Q: What is the target, and where is the site?

A: It is a small secreted protein, and the site spans strands, helices and nearby loops. All structures and binding outcomes here are computed predictions, not measurements.

Q: The target sequence is: MKATSILAGILASSAAAMPAHTIQPDQVLETSAEFAAQFNPAPVPRWTVHEARRACAQDDSLCTWRFLMDTHVAATTDVTFVVRGPGASRNSGEAQNVGDFTFTSGYDAAGFTTFAAVDNRRGLIAFPAYSDADVADGRVAGDRDYDVYYVRS
The starting binder, a nanobody, is: QVQLQESGGGLVQAGGSLRLSCAASGRTSNLFLMAWFRQTPGKEREFVAAIMVDLGITLYADSVKGRLTISRGNAKNTVSLQMNVLKPDDTAVYYCAASNGFLIRRFDYWGQGTQVTVSS

Backbone model:
């Protein structure tokens, strides 16, 4: 467990003014990697997410994510993941099961979505992440590789 | 707009146990993480444990692993910290925190804290 070293820099209270550090949209992978460092690396191939895209209803009542999850050791999983509004493009998404995986998502005010992708059979997790710019206007993101961790240490 | 309320702090002898609770209220549908931090006077606030609310997946600081357990409560948006085999070094104010996302350098919401005192 490496939680103490990474989270030691988080000093906040409900009343304290912490300096706001704006995360540039192109830094999304670095931010999700800092979170993932709390987990123990697993000795498996990195997972590749192919063709990630998001479509949101005009009134922001619903956003639908589509992507292919490729572990490189099993058939690719075709994922549909739904985030509900109001304000769906800025919401977290509750857990949804697709094949052997469970997905959930969080939204960070710096303008990016991070998934927790759990392979339930093997007890593995990865954290795919996409900026608002990555998926703006129906854009399809290019392939991204993600390090894989044990769910439990 | 989330409010967090801790409870369960108090005085306990070394080797004893306490159970802290934190309840979130307000606009809680967007919470992704809940966590416990602790702080002693003159030191920086330190991470203790976190849980991904929907997945139940937990993280622990090395200093507390095996002795402290974070879990979801029976009510929605409630978490507990079970504290066993307490040591004087565990004396601190324990804060509940919550976040809508994964940004580890910043939690969006904080409680007022609950004092835990472990006597030798």
């Amino acid at each position: 467990m490496k939680a103490t070293s990474i989270l030691a820099g988080i000093l906040a209270s409900s009343a304290a003014a912490m300096p706001a550090h704006t995360i540039q949209p192109d830094q999304v992978l670095e931010t999700s990697a800092e979170f993932a460092a709390q987990f123990n690396p697993a000795p498996v191939p990195r997972w590749t997410v192919h063709e990630a895209r998001r479509a949101c209803a005009q009134d922001d009542s619903l956003c639908t994510w589509r992507f292919l999850m490729d572990t490189h050791v099993a058939a690719t999983t075709d994922v549909t993941f739904v985030v509900r509004g109001p304000g769906a493009s800025r919401n977290s998404g509750e857990a949804q099961n697709v094949g052997d995986f469970t997905f959930t998502s969080g939204y960070d005010a710096a303008g990016f979505t991070t998934f927790a992708a759990v392979d339930n059979r093997r007890g593995l997790i990865a954290f795919p992440a996409y900026s608002d710019a990555d998926v703006a206007d129906g854009r399809v993101a290019g392939d991204r590789d993600y390090d894989v961790y044990y769910v439990r240490s | 707009q989330v409010q967090l309320q801790e409870s369960g702090g108090g005085l306990v002898q070394a080797g004893g146990s306490l159970r802290l609770s934190c309840a979130a209220s307000g606009r809680t549908s967007n919470l992704f993480l809940m966590a416990w931090f602790r702080q002693t006077p003159g030191k920086e606030r330190e991470f203790v444990a976190a849980i991904m609310v929907d997945l139940g997946i937990t993280l622990y600081a090395d200093s507390v692993k095996g002795r402290l357990t974070i879990s979801r409560g029976n009510a929605k948006n409630t978490v507990s910290l079970q504290m066993n085999v307490l040591k004087p070094d565990d004396t601190a104010v324990y804060y509940c925190a919550a976040s809508n996302g994964f940004l580890i350098r910043r939690f969006d919401y904080w409680g007022q804290g609950t004092q835990v005192t472990v006597s030798s």
How do they meet?

A: With each chain numbered sequentially, binder L33, M52, L59, F102 and I104 gather around target F35. Binder F32 lies on target strand residues 104–106, and binder N100 pairs backbones with target Y107.

Q: Does D54Q bind more tightly or more loosely than its parent, the best design so far?

A: Neither; it is predicted to bind about as well. This CDR2 position keeps its contact with target E94 and its hydrogen bond to the target A95 backbone. Glutamine also reaches target T104, without evident benefit. The parent stays.

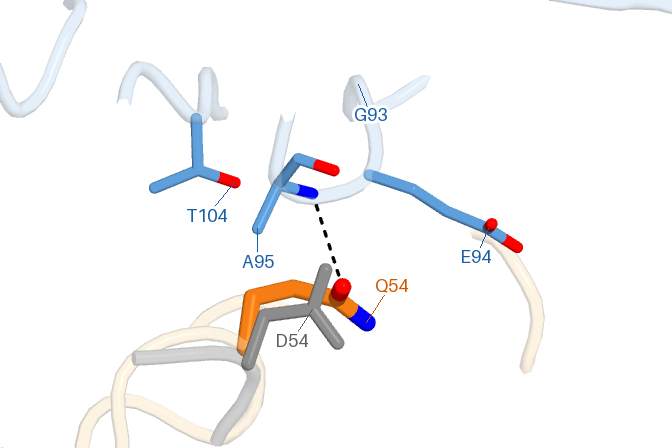
D54Q near target E94, A95 and T104, with the old side chain gray, the new one orange and target residues blue. In every panel, a dashed line is a polar contact in that particular model; the text follows the consensus of the predictions, so the two can differ.

Q: Would N100D/F102Y be a stronger or a weaker candidate?

A: Weaker, the prediction suggests. In CDR3, D100 trades backbone pairing with target Y107 for a hydrogen bond to target S92. Y102 loses target F35, F127 and D108 as partners. Added polarity may suit this patch poorly, but neither mutation is tested alone.

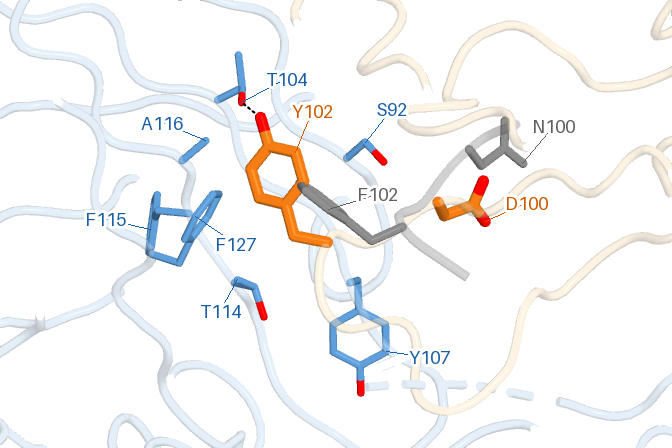
N100D/F102Y with target S92, Y107, T114, A116 and F127.

Q: Should M52L/F107N count as a gain-of-binding variant?

A: Yes, it gains predicted binding and becomes the parent. In CDR2, M52 touches target F35, F39 and F127, while leucine keeps only F35. Binder position 107 has no stable contact either way. The binder shifts, bringing its F37 and F47 against target L29 and T31, which may explain the gain.

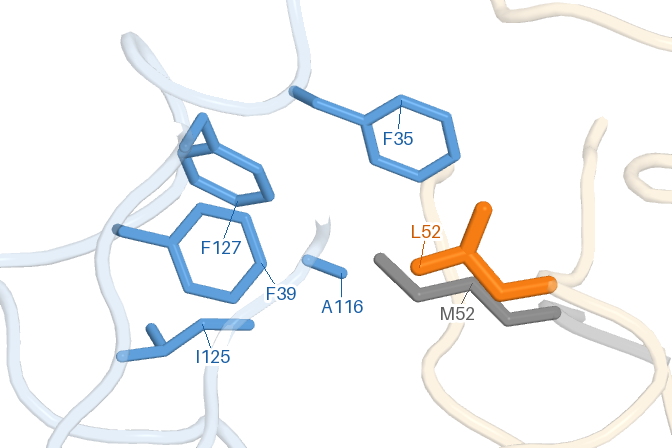
M52L with target F35, F39 and F127.

Q: Does N100F/G101I disrupt association?

A: Yes, modelled association is badly disrupted. F100 loses the backbone pairing with target Y107. Where glycine only grazes the strand, I101 presses against target D108, F112 and T114. The added bulk plausibly pushes CDR3 out of position.

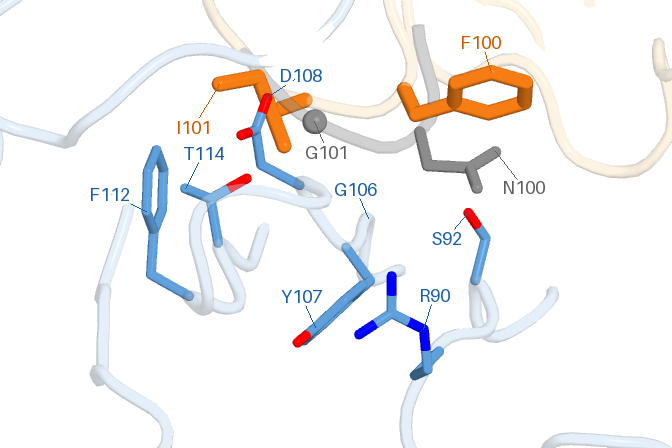
N100F/G101I with target Y107, D108, F112 and T114.

Q: Is D54Q/F102I tighter or looser than the parent?

A: Tighter in the prediction, so it is carried forward. Q54 adds target T104, while I102 keeps target F35, T114 and F127 but drops a backbone hydrogen bond to target T31. D54Q alone is neutral in the starting design, hinting that the smaller isoleucine fits better, though the pair is not separated on this parent.

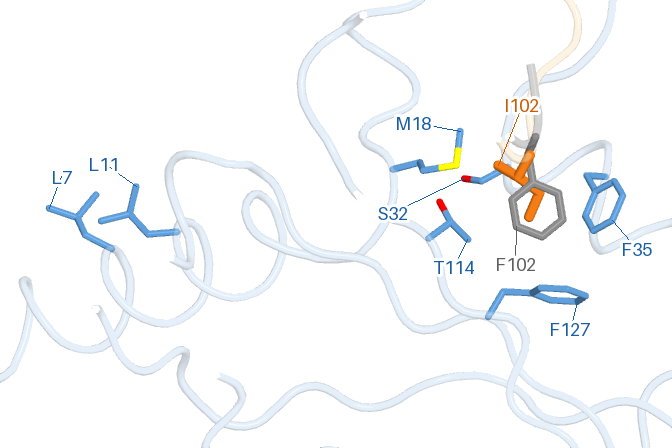
F102I with target F35, T114 and F127.

Q: Would L52Y make a stronger or a weaker candidate?

A: Much weaker, by prediction. Both side chains touch target F127, but the binder moves: its I102 loses target F35, and its E46 approaches the like-charged target E34. Tyrosine may be too large here.

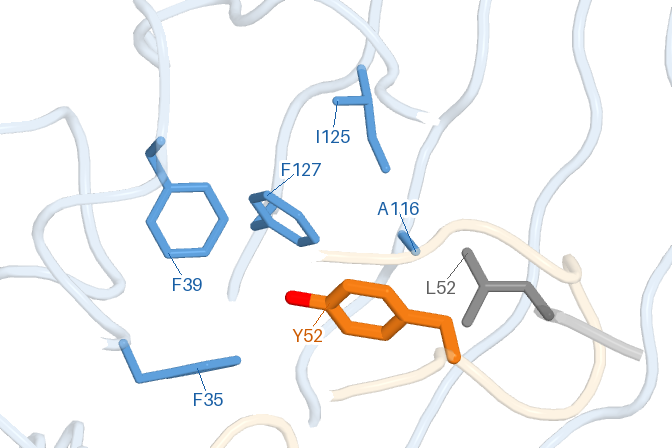
L52Y with target F35, F39 and F127.

Q: Does L52V/L59F gain binding?

A: No, it loses predicted binding. Valine gives up target F127, while F59 touches target F35, Q38 and F39 just as leucine does. Shortening position 52 is a plausible cause, but F59 could contribute.

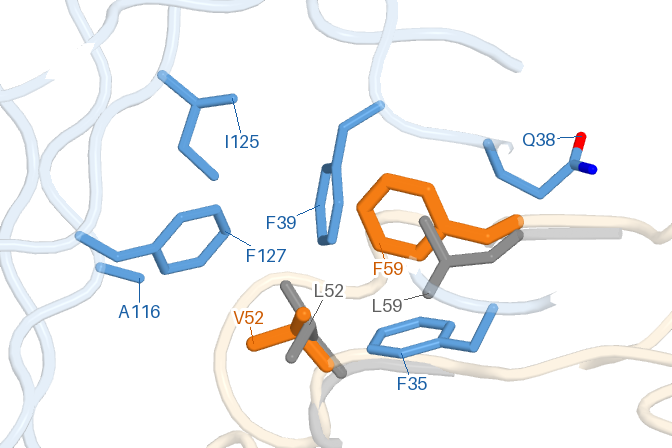
L52V/L59F with target F35, Q38, F39 and F127.

Q: Does R106G disrupt association?

A: No, computed association improves, and this becomes the parent. The CDR3 arginine only brushes target D26, and glycine has no lasting contact. As the binder resettles, its I102 gains target T31 and F112. Removing a long side chain, or adding flexibility, may let the loop sit better.

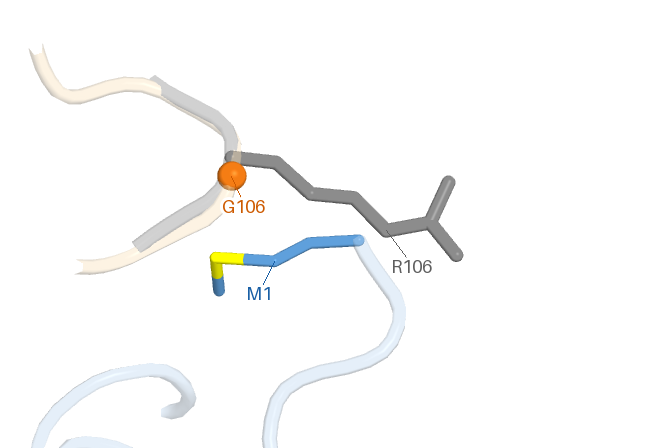
R106G near target M1, with the old binder overlaid on the new pose.

Q: Does N30L/I102M bind more tightly or more loosely?

A: Far more loosely, according to the model. In CDR1, N30 hydrogen-bonds with target N91 and S92, whereas leucine, lacking the polar amide, merely skims them. M102 gains target F127 but loses target T31, S32 and F112. Either mutation could be responsible.

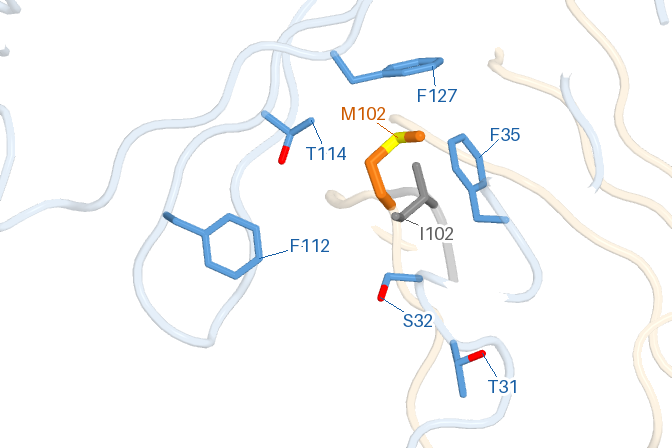
I102M with target T31, S32, F35, F112 and F127.

Q: Is I102F/L103S a stronger or a weaker candidate?

A: It is expected to be much weaker. F102 also exchanges target T31, S32 and F112 for F127. Next to it in CDR3, serine replaces leucine's packing against target T31 and F112 with hydrogen bonds to target S32 and D108. These apparently cannot make up for the lost packing.

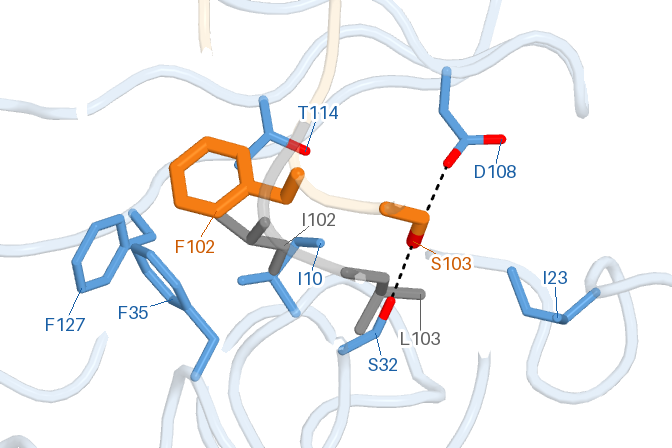
I102F/L103S with target S32, F35, D108 and F127.

Q: Should L55M be considered a gain?

A: No, predicted binding is neutral, so the parent stays. In CDR2, leucine touches only target T104, and methionine adds target T102, F103, A116 and V118. Wider contact need not mean a better design.

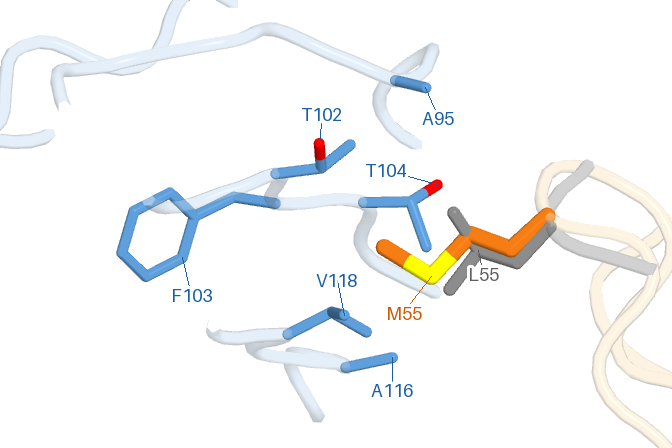
L55M with target T102, F103, T104, A116 and V118.

Q: Does G101F/N107Q disrupt association?

A: Yes, severely in the prediction. F101 spreads over target G106, Y107, D108, F112 and T114, while binder I102 loses target F112 and binder L52 loses target F127. Binder position 107 still has no stable contact, so crowding by the new ring seems the likelier cause.

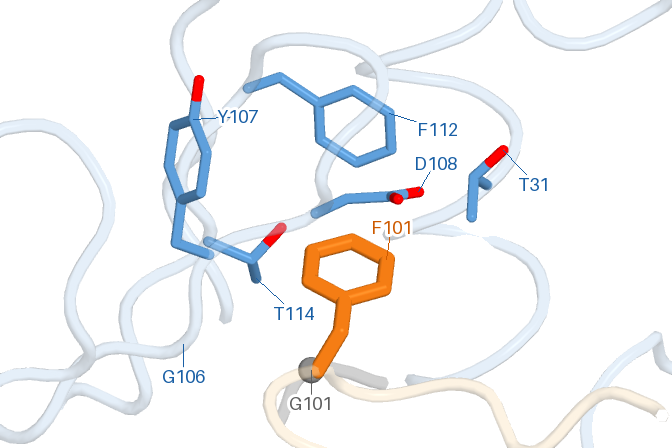
G101F with target G106, Y107, D108, F112 and T114.

Q: Is R105I tighter or looser?

A: Neither; modelled binding is about the same, and arginine is kept. This CDR3 position loses its salt bridge with target D108. The backbones of binder I102 and L103 hydrogen-bond to that aspartate instead, perhaps compensating.

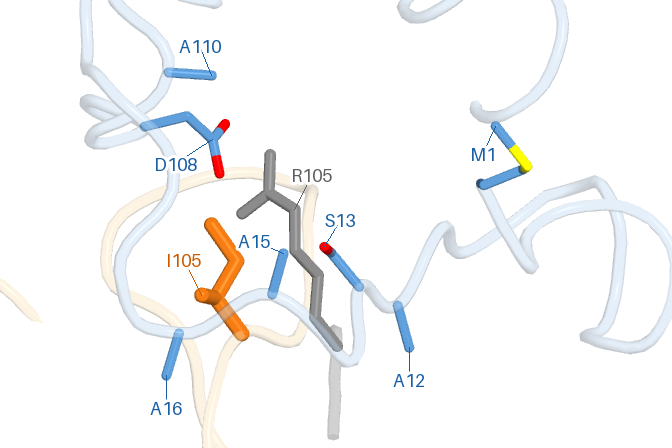
R105I with target D108 and A110.

Q: Would G101A/G106W be stronger or weaker?

A: Far weaker, the prediction says. A101 settles against target Y107 and D108, W106 hardly reaches target S13, and binder I102 loses target S32. Even a methyl group at 101 may be too much, though replacing either glycine could restrict the loop.

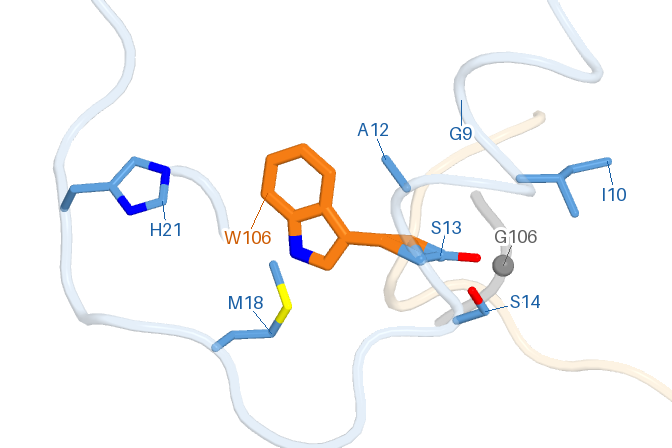
G106W near target I10, A12 and S13, with the old binder overlaid on the new pose.

Q: Is F32L/G101T a gain-of-binding variant?

A: No, the predicted loss is large. In CDR1, leucine keeps target T104 but loses target S105 and G106, which the flat ring covers. T101 meets target D108, while binder I102 loses target T31 and F112. Both reduced strand coverage and a displaced CDR3 may matter.

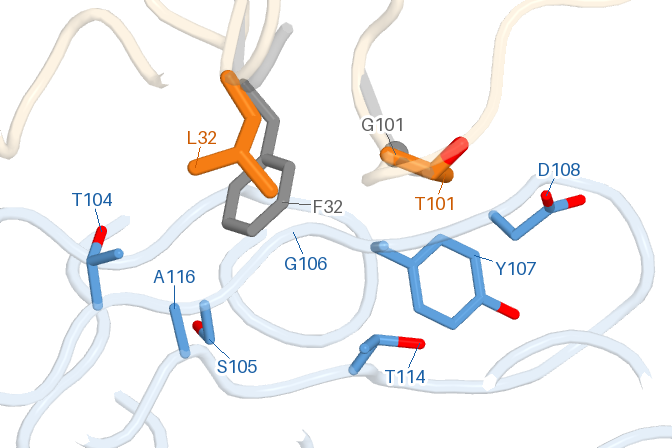
F32L/G101T with target T104, S105, G106 and D108.

Q: Which design is best overall?

A: The one carrying M52L/D54Q/F102I/R106G/F107N. It is predicted to bind far better than the start, with a confidently modelled interface.
Its sequence is: QVQLQESGGGLVQAGGSLRLSCAASGRTSNLFLMAWFRQTPGKEREFVAAILVQLGITLYADSVKGRLTISRGNAKNTVSLQMNVLKPDDTAVYYCAASNGILIRGNDYWGQGTQVTVSS

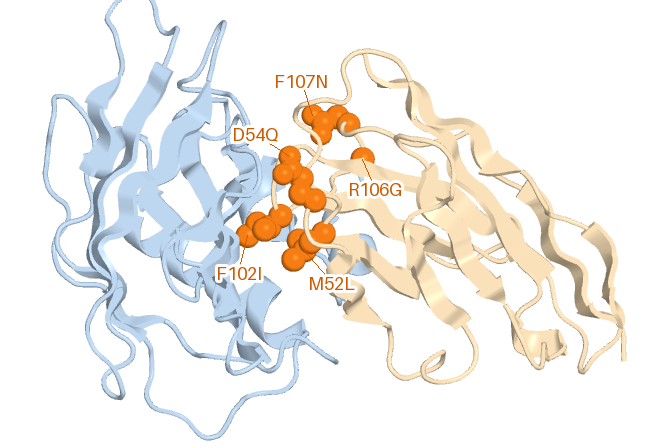
The final complex, with the target pale blue, the binder pale orange and side chains that differ from the start as orange spheres.

Q: What does this target want from a binder?

A: The predictions favor medium-sized hydrophobic side chains against its aromatic residues: binder L52 on target F127, binder I57 and L59 on target F39, binder I102 on target F35 and F112, and binder L103 also on target F112.

Around that core, the favored design keeps the ring of binder F32 on the strand, hydrogen bonds from binder N30 to target N91 and S92, and backbone pairing between binder N100 and target Y107. Binder positions 54, 55 and 105 tolerate the alternatives tried.

The predictions also favor glycine at binder 101 and 106. Every variant replacing G101 fares far worse, although each carries a second mutation. They argue against tyrosine at binder 52 and, less directly, against polar replacements at 102 and 103 or bulk that wins new contacts by displacing existing ones.